The starting design was a 91-residue helical minibinder that lay against its target mainly through its second and fifth helices and the loop at its C-terminal end. The target was a DUF4258 domain-containing protein from the candidate division MSBL1 archaeon SCGC-AAA382C18, and the sequence used may be just one domain of it.

Target sequence: MKIVFSDHSLERLKQRNISRRKIREILKNPDETRNGKYGRKIAHRYENDKLIRIIYIKKGENRYVIITAYKTDPDRYGDKKWK

Starting binder sequence: QNLFRRFRRRFSAEEIADFLLDAADRLREAEKFNREEQEELLRTLRRMLRNNKRLRRAMRPYIEAIRRARTLRDFRHALYDAVDFLITYEQ

All structures and binding outcomes described here came from a model, and none was measured.

On the binder's second helix, Asp18 and Asp22 formed salt bridges with the target's Arg16 and Arg12, respectively, while Leu21 rested on Arg16 and Tyr70. On the fifth helix, Val83 and Ile87 also lay against the target's Tyr70, and Asp81 and Asp84 paired with its Arg76. The binder's Arg28, Arg73 and Arg76 reached the target's Asp73 or Asp75, although Arg28 also sat near the like-charged Lys50. The terminal loop touched the target's Lys37 and Tyr38.

Carrying E36R, the first mutant was predicted to bind about as well as the starting design. The binder's Glu36, on the third helix, had no lasting contact with the target, which may be why reversing its charge mattered little. The mutant could not be placed reliably, so the arginine's surroundings were unknown, and the mutation was not kept.

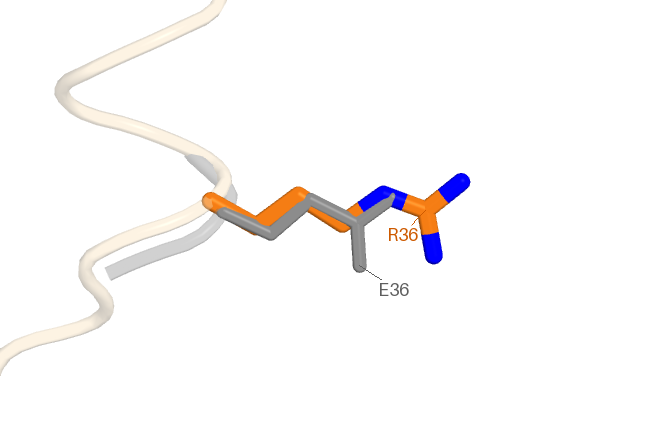
E36R, with the old side chain in gray and the new in orange; target residues, blue in these close-ups, are too distant to appear here. Only one of the repeated predictions is pictured each time, with dashes for its possible hydrogen bonds; the discussion ignores those that don't recur across predictions.

After R76F/I87L, modelled binding fell below that of the starting design. The binder's Arg76 had formed a salt bridge with the target's Asp73, which phenylalanine cannot do. Ile87 had packed against the target's Ile55 and Tyr70, and leucine, though equal in size, branches at a different carbon. Either change could have been responsible, and no dependable pose emerged to separate them. Both were dropped.

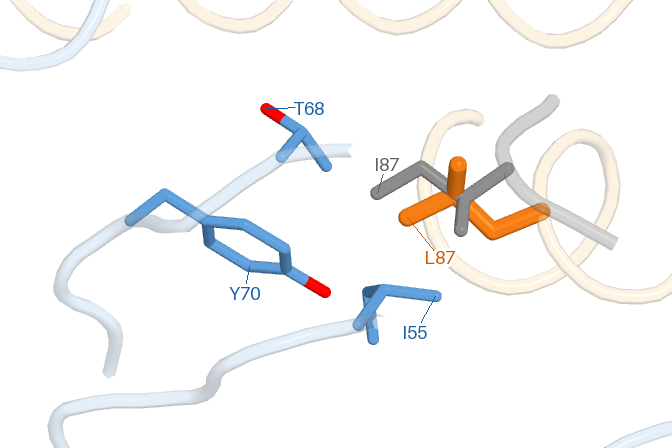
I87L beside the target's Ile55, Thr68 and Tyr70.

With E90A, the binder was expected to hold the target about equally well. Glu90, in the terminal loop, had leaned on the target's Tyr38, whereas alanine made no persistent contact. Elsewhere, the binder's Glu14 gained a salt bridge to the target's Arg12, while Asp18 lost its hydrogen bond to His8, among other shifts. The contact with Tyr38 appeared dispensable, and the starting design remained the best so far.

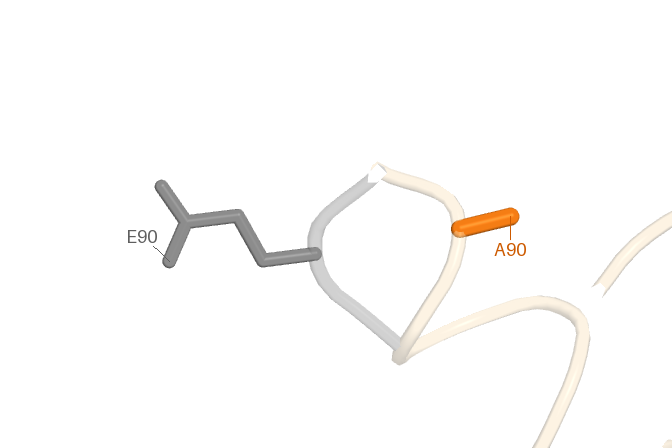
E90A, with the earlier binder laid onto the new pose and no target residue near enough to be drawn.

The E14D/L21A mutant was predicted to be a weaker binder than the starting design and was set aside. Glu14 had only grazed the target's Arg40 and Ile67, but Leu21 had rested against Arg16 and Tyr70. Alanine would remove most of that nonpolar surface, a plausible cause of the decline. The pose was uncertain, however, and shortening residue 14 may have contributed.

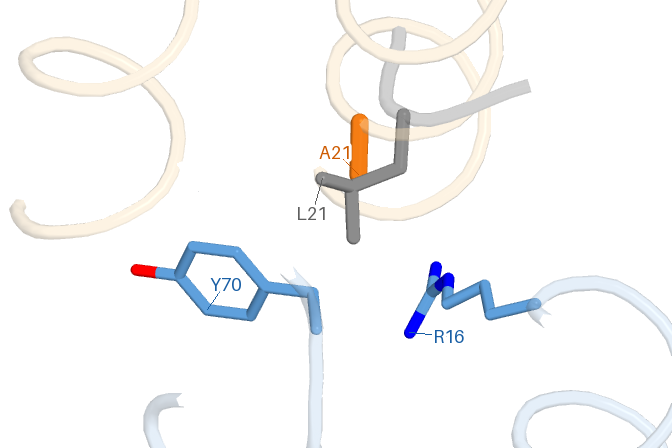
L21A with the target's Arg16 and Tyr70.

Following D81Y/V83L, computed binding moved downward. Tyrosine at position 81 gave up the charge that had paired with the target's Arg76, and leucine added bulk where Val83 already met the target's Tyr70. Lost attraction and crowding were both possible, but the model settled on no clear arrangement. Neither mutation was retained.

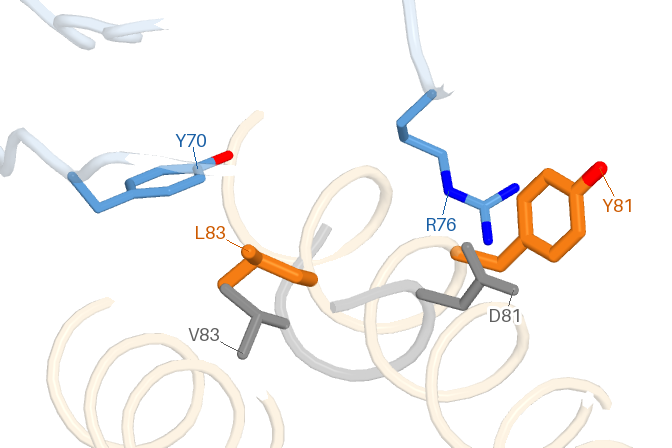
V83L and D81Y with the target's Tyr70 and Arg76.

When L21F was made, the binder was expected to bind less well than the starting design. This single mutation kept position 21 hydrophobic but replaced leucine with a larger, rigid ring. No trustworthy pose resulted, though the outcome suggested that the space beside the target's Arg16 and Tyr70 suited an aliphatic side chain better. Leucine stayed.

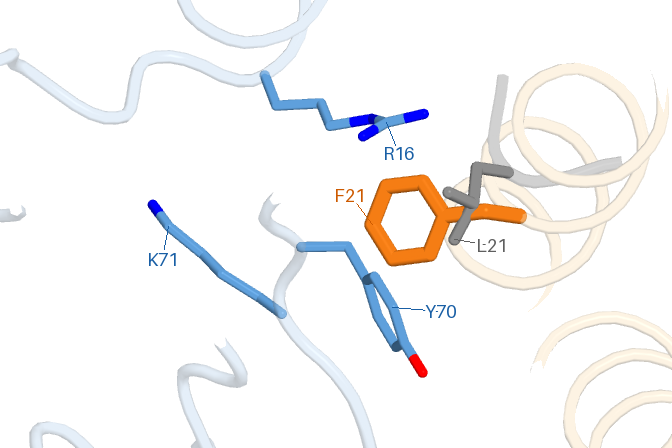
L21F near the target's Arg16, Tyr70 and Lys71.

Carrying D18I, the binder was predicted to be weaker than the starting design. Asp18 had hydrogen-bonded to the target's His8, lain against Arg12 and formed a salt bridge with Arg16. Isoleucine offers neither charge nor a side-chain hydrogen bond, so it probably suited this polar, basic patch poorly. Its placement remained unresolved, and the mutation was discarded.

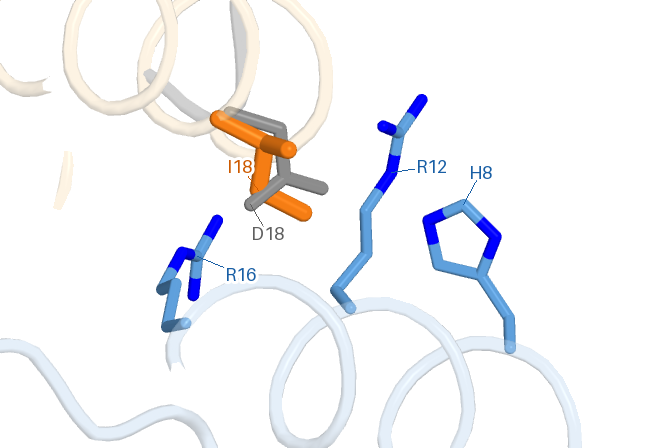
D18I, laid onto the earlier design's pose, with the target's His8, Arg12 and Arg16.

After L21W, modelled binding dropped relative to the starting design, and the complex was again poorly defined. Tryptophan is bulkier still than phenylalanine, and the two results together implied limited room where Leu21 met the target's Arg16 and Tyr70. It was not carried forward.

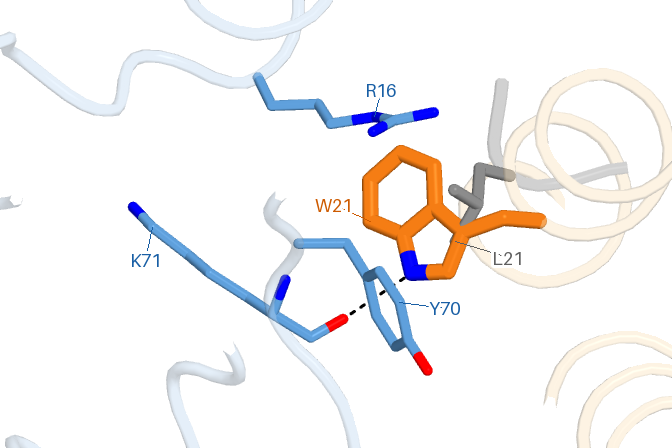
L21W near the target's Arg16, Tyr70 and Lys71.

With E14L/Y80F, the binder was expected to bind better, and this mutant became the best design so far. Where Glu14 had scarcely reached the target, Leu14 packed on its Ile67 and Thr68, a sensible match of nonpolar surfaces. Phe80 kept the tyrosine's packing on the target's Thr72 and Arg76 but, lacking a hydroxyl, lost the hydrogen bond to the backbone of Lys71.

The gain came even though the binder's Arg28 and His77 lost their polar links to the target's Asp73, and Arg73 lost its link to Asp75. Those links were apparently not essential. Credit could not be divided between the two mutations, and both were carried forward.

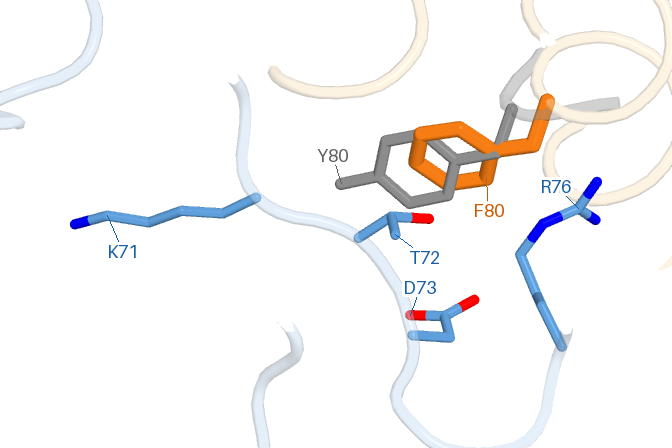
Y80F among the target's Lys71, Thr72, Asp73 and Arg76.

The I87Q/E90S mutant was predicted to be weaker than the best design so far and was not kept. Ile87 had packed on the target's Ile55, and glutamine brought a polar amide to that hydrophobic spot. Because trimming Glu90 away from the target's Tyr38 had earlier made little difference, position 87 was the likelier cause, although no reliable pose was available to support this.

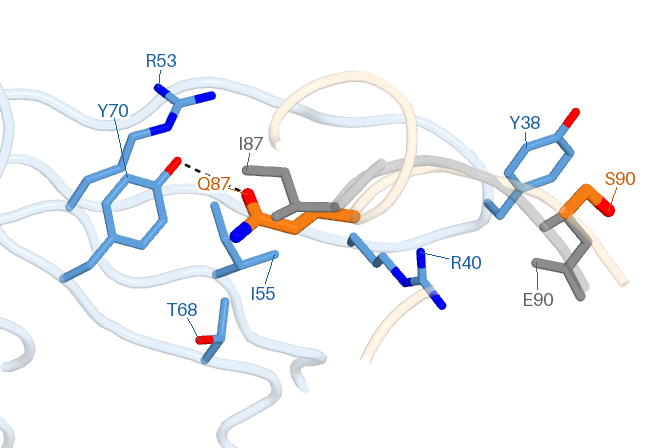
I87Q and E90S with the target's Tyr38, Arg40, Arg53, Ile55, Thr68 and Tyr70.

After E90V, computed binding moved neither clearly up nor down. Valine lay against the target's Tyr38 as glutamate had done. Taken with the alanine result, this suggested that position 90 needed neither its charge nor its length. The best design so far kept Glu90.

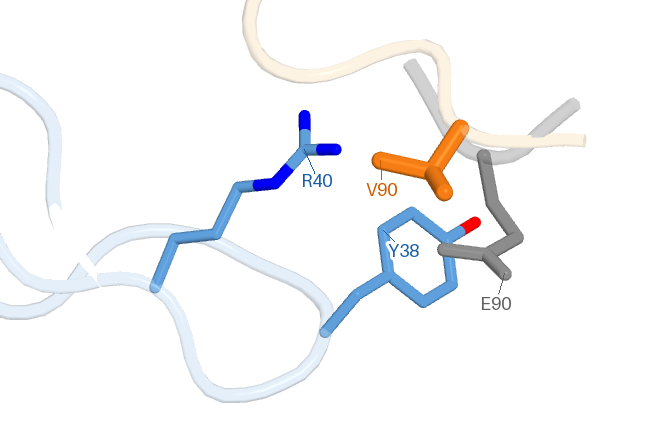
E90V beside the target's Tyr38 and Arg40.

When R28E/T88Q was made, the binder was expected to bind far better, and the mutant became the best design so far. Arg28 had by then only brushed the target's Lys71, whereas Glu28 formed a salt bridge with Lys50. A position that had originally set like charges side by side now offered a complementary one. In the terminal loop, Thr88 had rested on the target's Lys37, while the longer Gln88 packed on Gly36 and hydrogen-bonded to the Lys37 backbone.

The binder's Asp84 also regained a hydrogen bond to the target's Tyr70, although Leu14 slipped off Thr68 and the binder's Arg76 came close to the like-charged Lys50. Both mutations made chemical sense, but neither was tested alone.

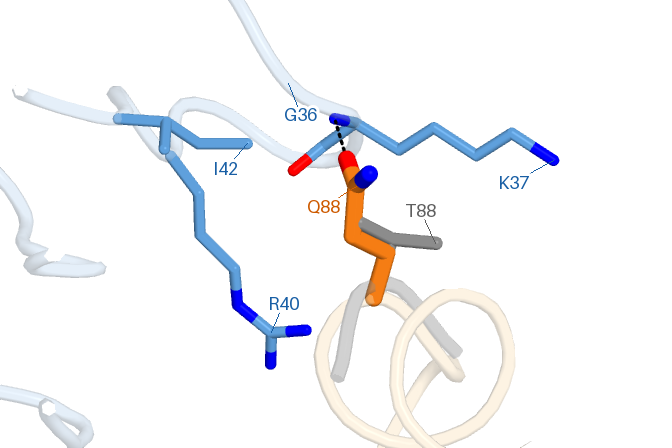
T88Q with the target's Gly36, Lys37, Arg40 and Ile42.

Carrying D18S/L21I, the binder was predicted to differ little from the best design so far, which stayed in place. Ser18 gave up the aspartate's salt bridges to the target's Arg12 and Arg16 and its hydrogen bond to His8, but still touched Arg12 and hydrogen-bonded to Arg16. Ile21 packed on both Arg16 and Tyr70, where leucine in this background had reached only Tyr70, and the binder's Phe80 also met Tyr70. A small polar residue at 18 and a leucine-sized one at 21 thus seemed acceptable, though a gain at one could have masked a loss at the other.

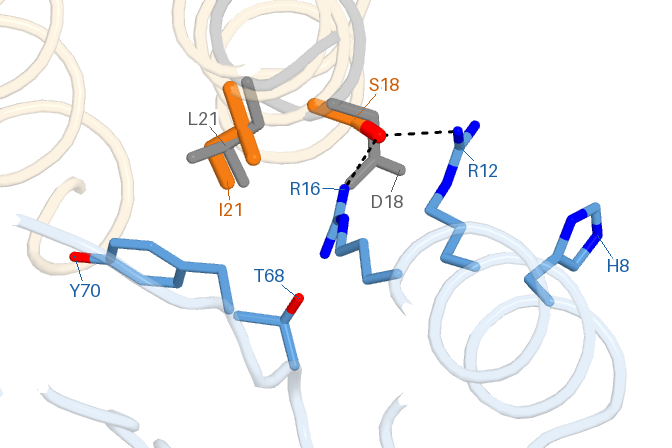
D18S and L21I with the target's His8, Arg12, Arg16, Thr68 and Tyr70.

After D25T/F80Y, modelled binding fell far below that of the best design so far. The contacts did not explain this. Neither aspartate nor threonine at position 25 held on to the target, and Tyr80 packed on the target's Thr72 and Arg76 as Phe80 had. Removing a negative charge near a basic target, or restoring a hydroxyl that found no partner, might have been costly. Both mutations were dropped.

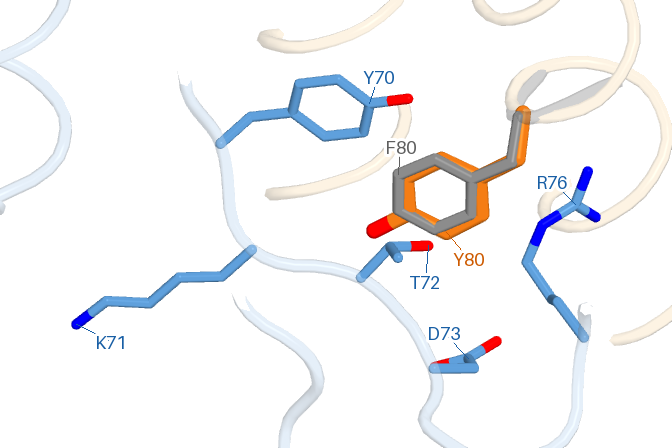
F80Y among the target's Tyr70, Lys71, Thr72, Asp73 and Arg76.

With I87M/Q88D, the binder was expected to bind less well than the best design so far. Met87 kept the backbone hydrogen bond to the target's Arg40 but packed on Thr68 instead of Ile55 and Tyr70. Asp88 touched the target's Lys37 without the glutamine's hydrogen bond to its backbone or the contact with Gly36. Nearby, the binder's Asp84 lost its links to the target's Arg53 and Tyr70. These losses seemed to outweigh new contacts from the binder's Leu14 to Thr68 and Asp22 to Arg12, and the pair was not kept.

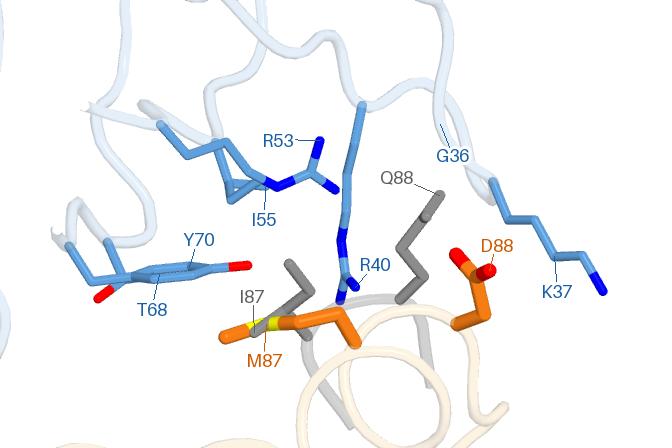
I87M and Q88D with the target's Gly36, Lys37, Arg40, Arg53, Ile55, Thr68 and Tyr70.

The Y89V mutant was predicted to be a stronger binder than the best design so far and replaced it. Tyr89 had only skimmed the target's Tyr38 and Arg40, whereas valine settled against Gly36, Arg40, Ile42 and Ile55. The compact, branched side chain apparently fitted a largely nonpolar patch that the ring had not used. The binder's Gln88 now hydrogen-bonded to the target's Lys37 backbone to backbone, and took over from Glu90 in packing on Tyr38. Farther away, Phe80 gained contact with the target's Tyr70, and Leu14 left Ile67.

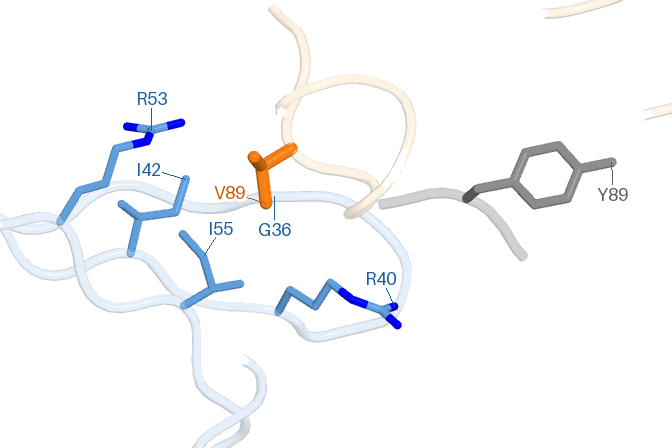
Y89V, with the earlier binder laid onto the new pose, among the target's Gly36, Arg40, Ile42, Arg53 and Ile55.

This mutant was the best design overall. It carried E14L/R28E/Y80F/T88Q/Y89V, had a confidently modelled interface and was predicted to bind far better than the starting design.

Final binder sequence: QNLFRRFRRRFSALEIADFLLDAADRLEEAEKFNREEQEELLRTLRRMLRNNKRLRRAMRPYIEAIRRARTLRDFRHALFDAVDFLIQVEQ

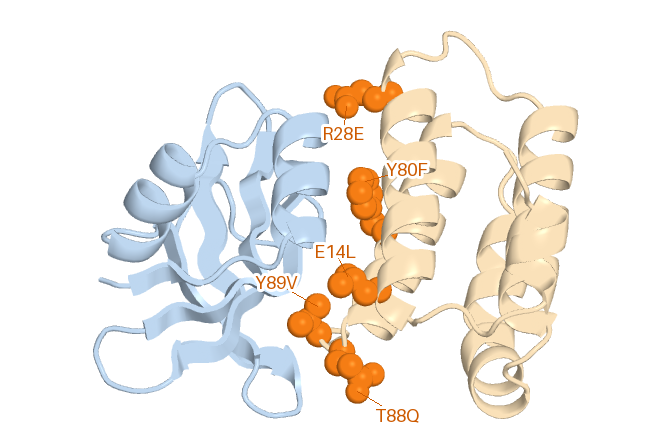
The final complex, with the target in pale blue, the binder in pale orange and the side chains that differ from the start as orange spheres.

For this target, the predictions favored a closely fitted hydrophobic center bordered by acidic side chains. The binder's Leu21, Phe80, Val83 and Ile87 gathered on the target's Tyr70, while Ile87 and Val89 covered Ile55, and the valine also reached Ile42. Around them, the binder's Asp18 and Asp22 faced the target's Arg12, with Asp18 also engaging Arg16, while Glu28 paired with Lys50, Asp81 with Arg76, and Asp84 with Arg53 and Arg76. The binder's Arg76 supplied the opposite polarity against the target's Asp73, and Gln88 held the terminal loop against the backbone of Lys37.

The favored choices were a medium aliphatic residue at position 21, a small polar or acidic one at 18 and a compact hydrophobic one at 89. Phe80, Glu28 and Gln88 were also favored, though only on evidence from paired mutations, as was Leu14, which made no steady contact in the final complex. Position 90 was tolerant. The predictions argued against aromatic rings at 21 and isoleucine at 18 and, less directly, against replacing Ile87 or stripping the charges that met complementary partners on the target.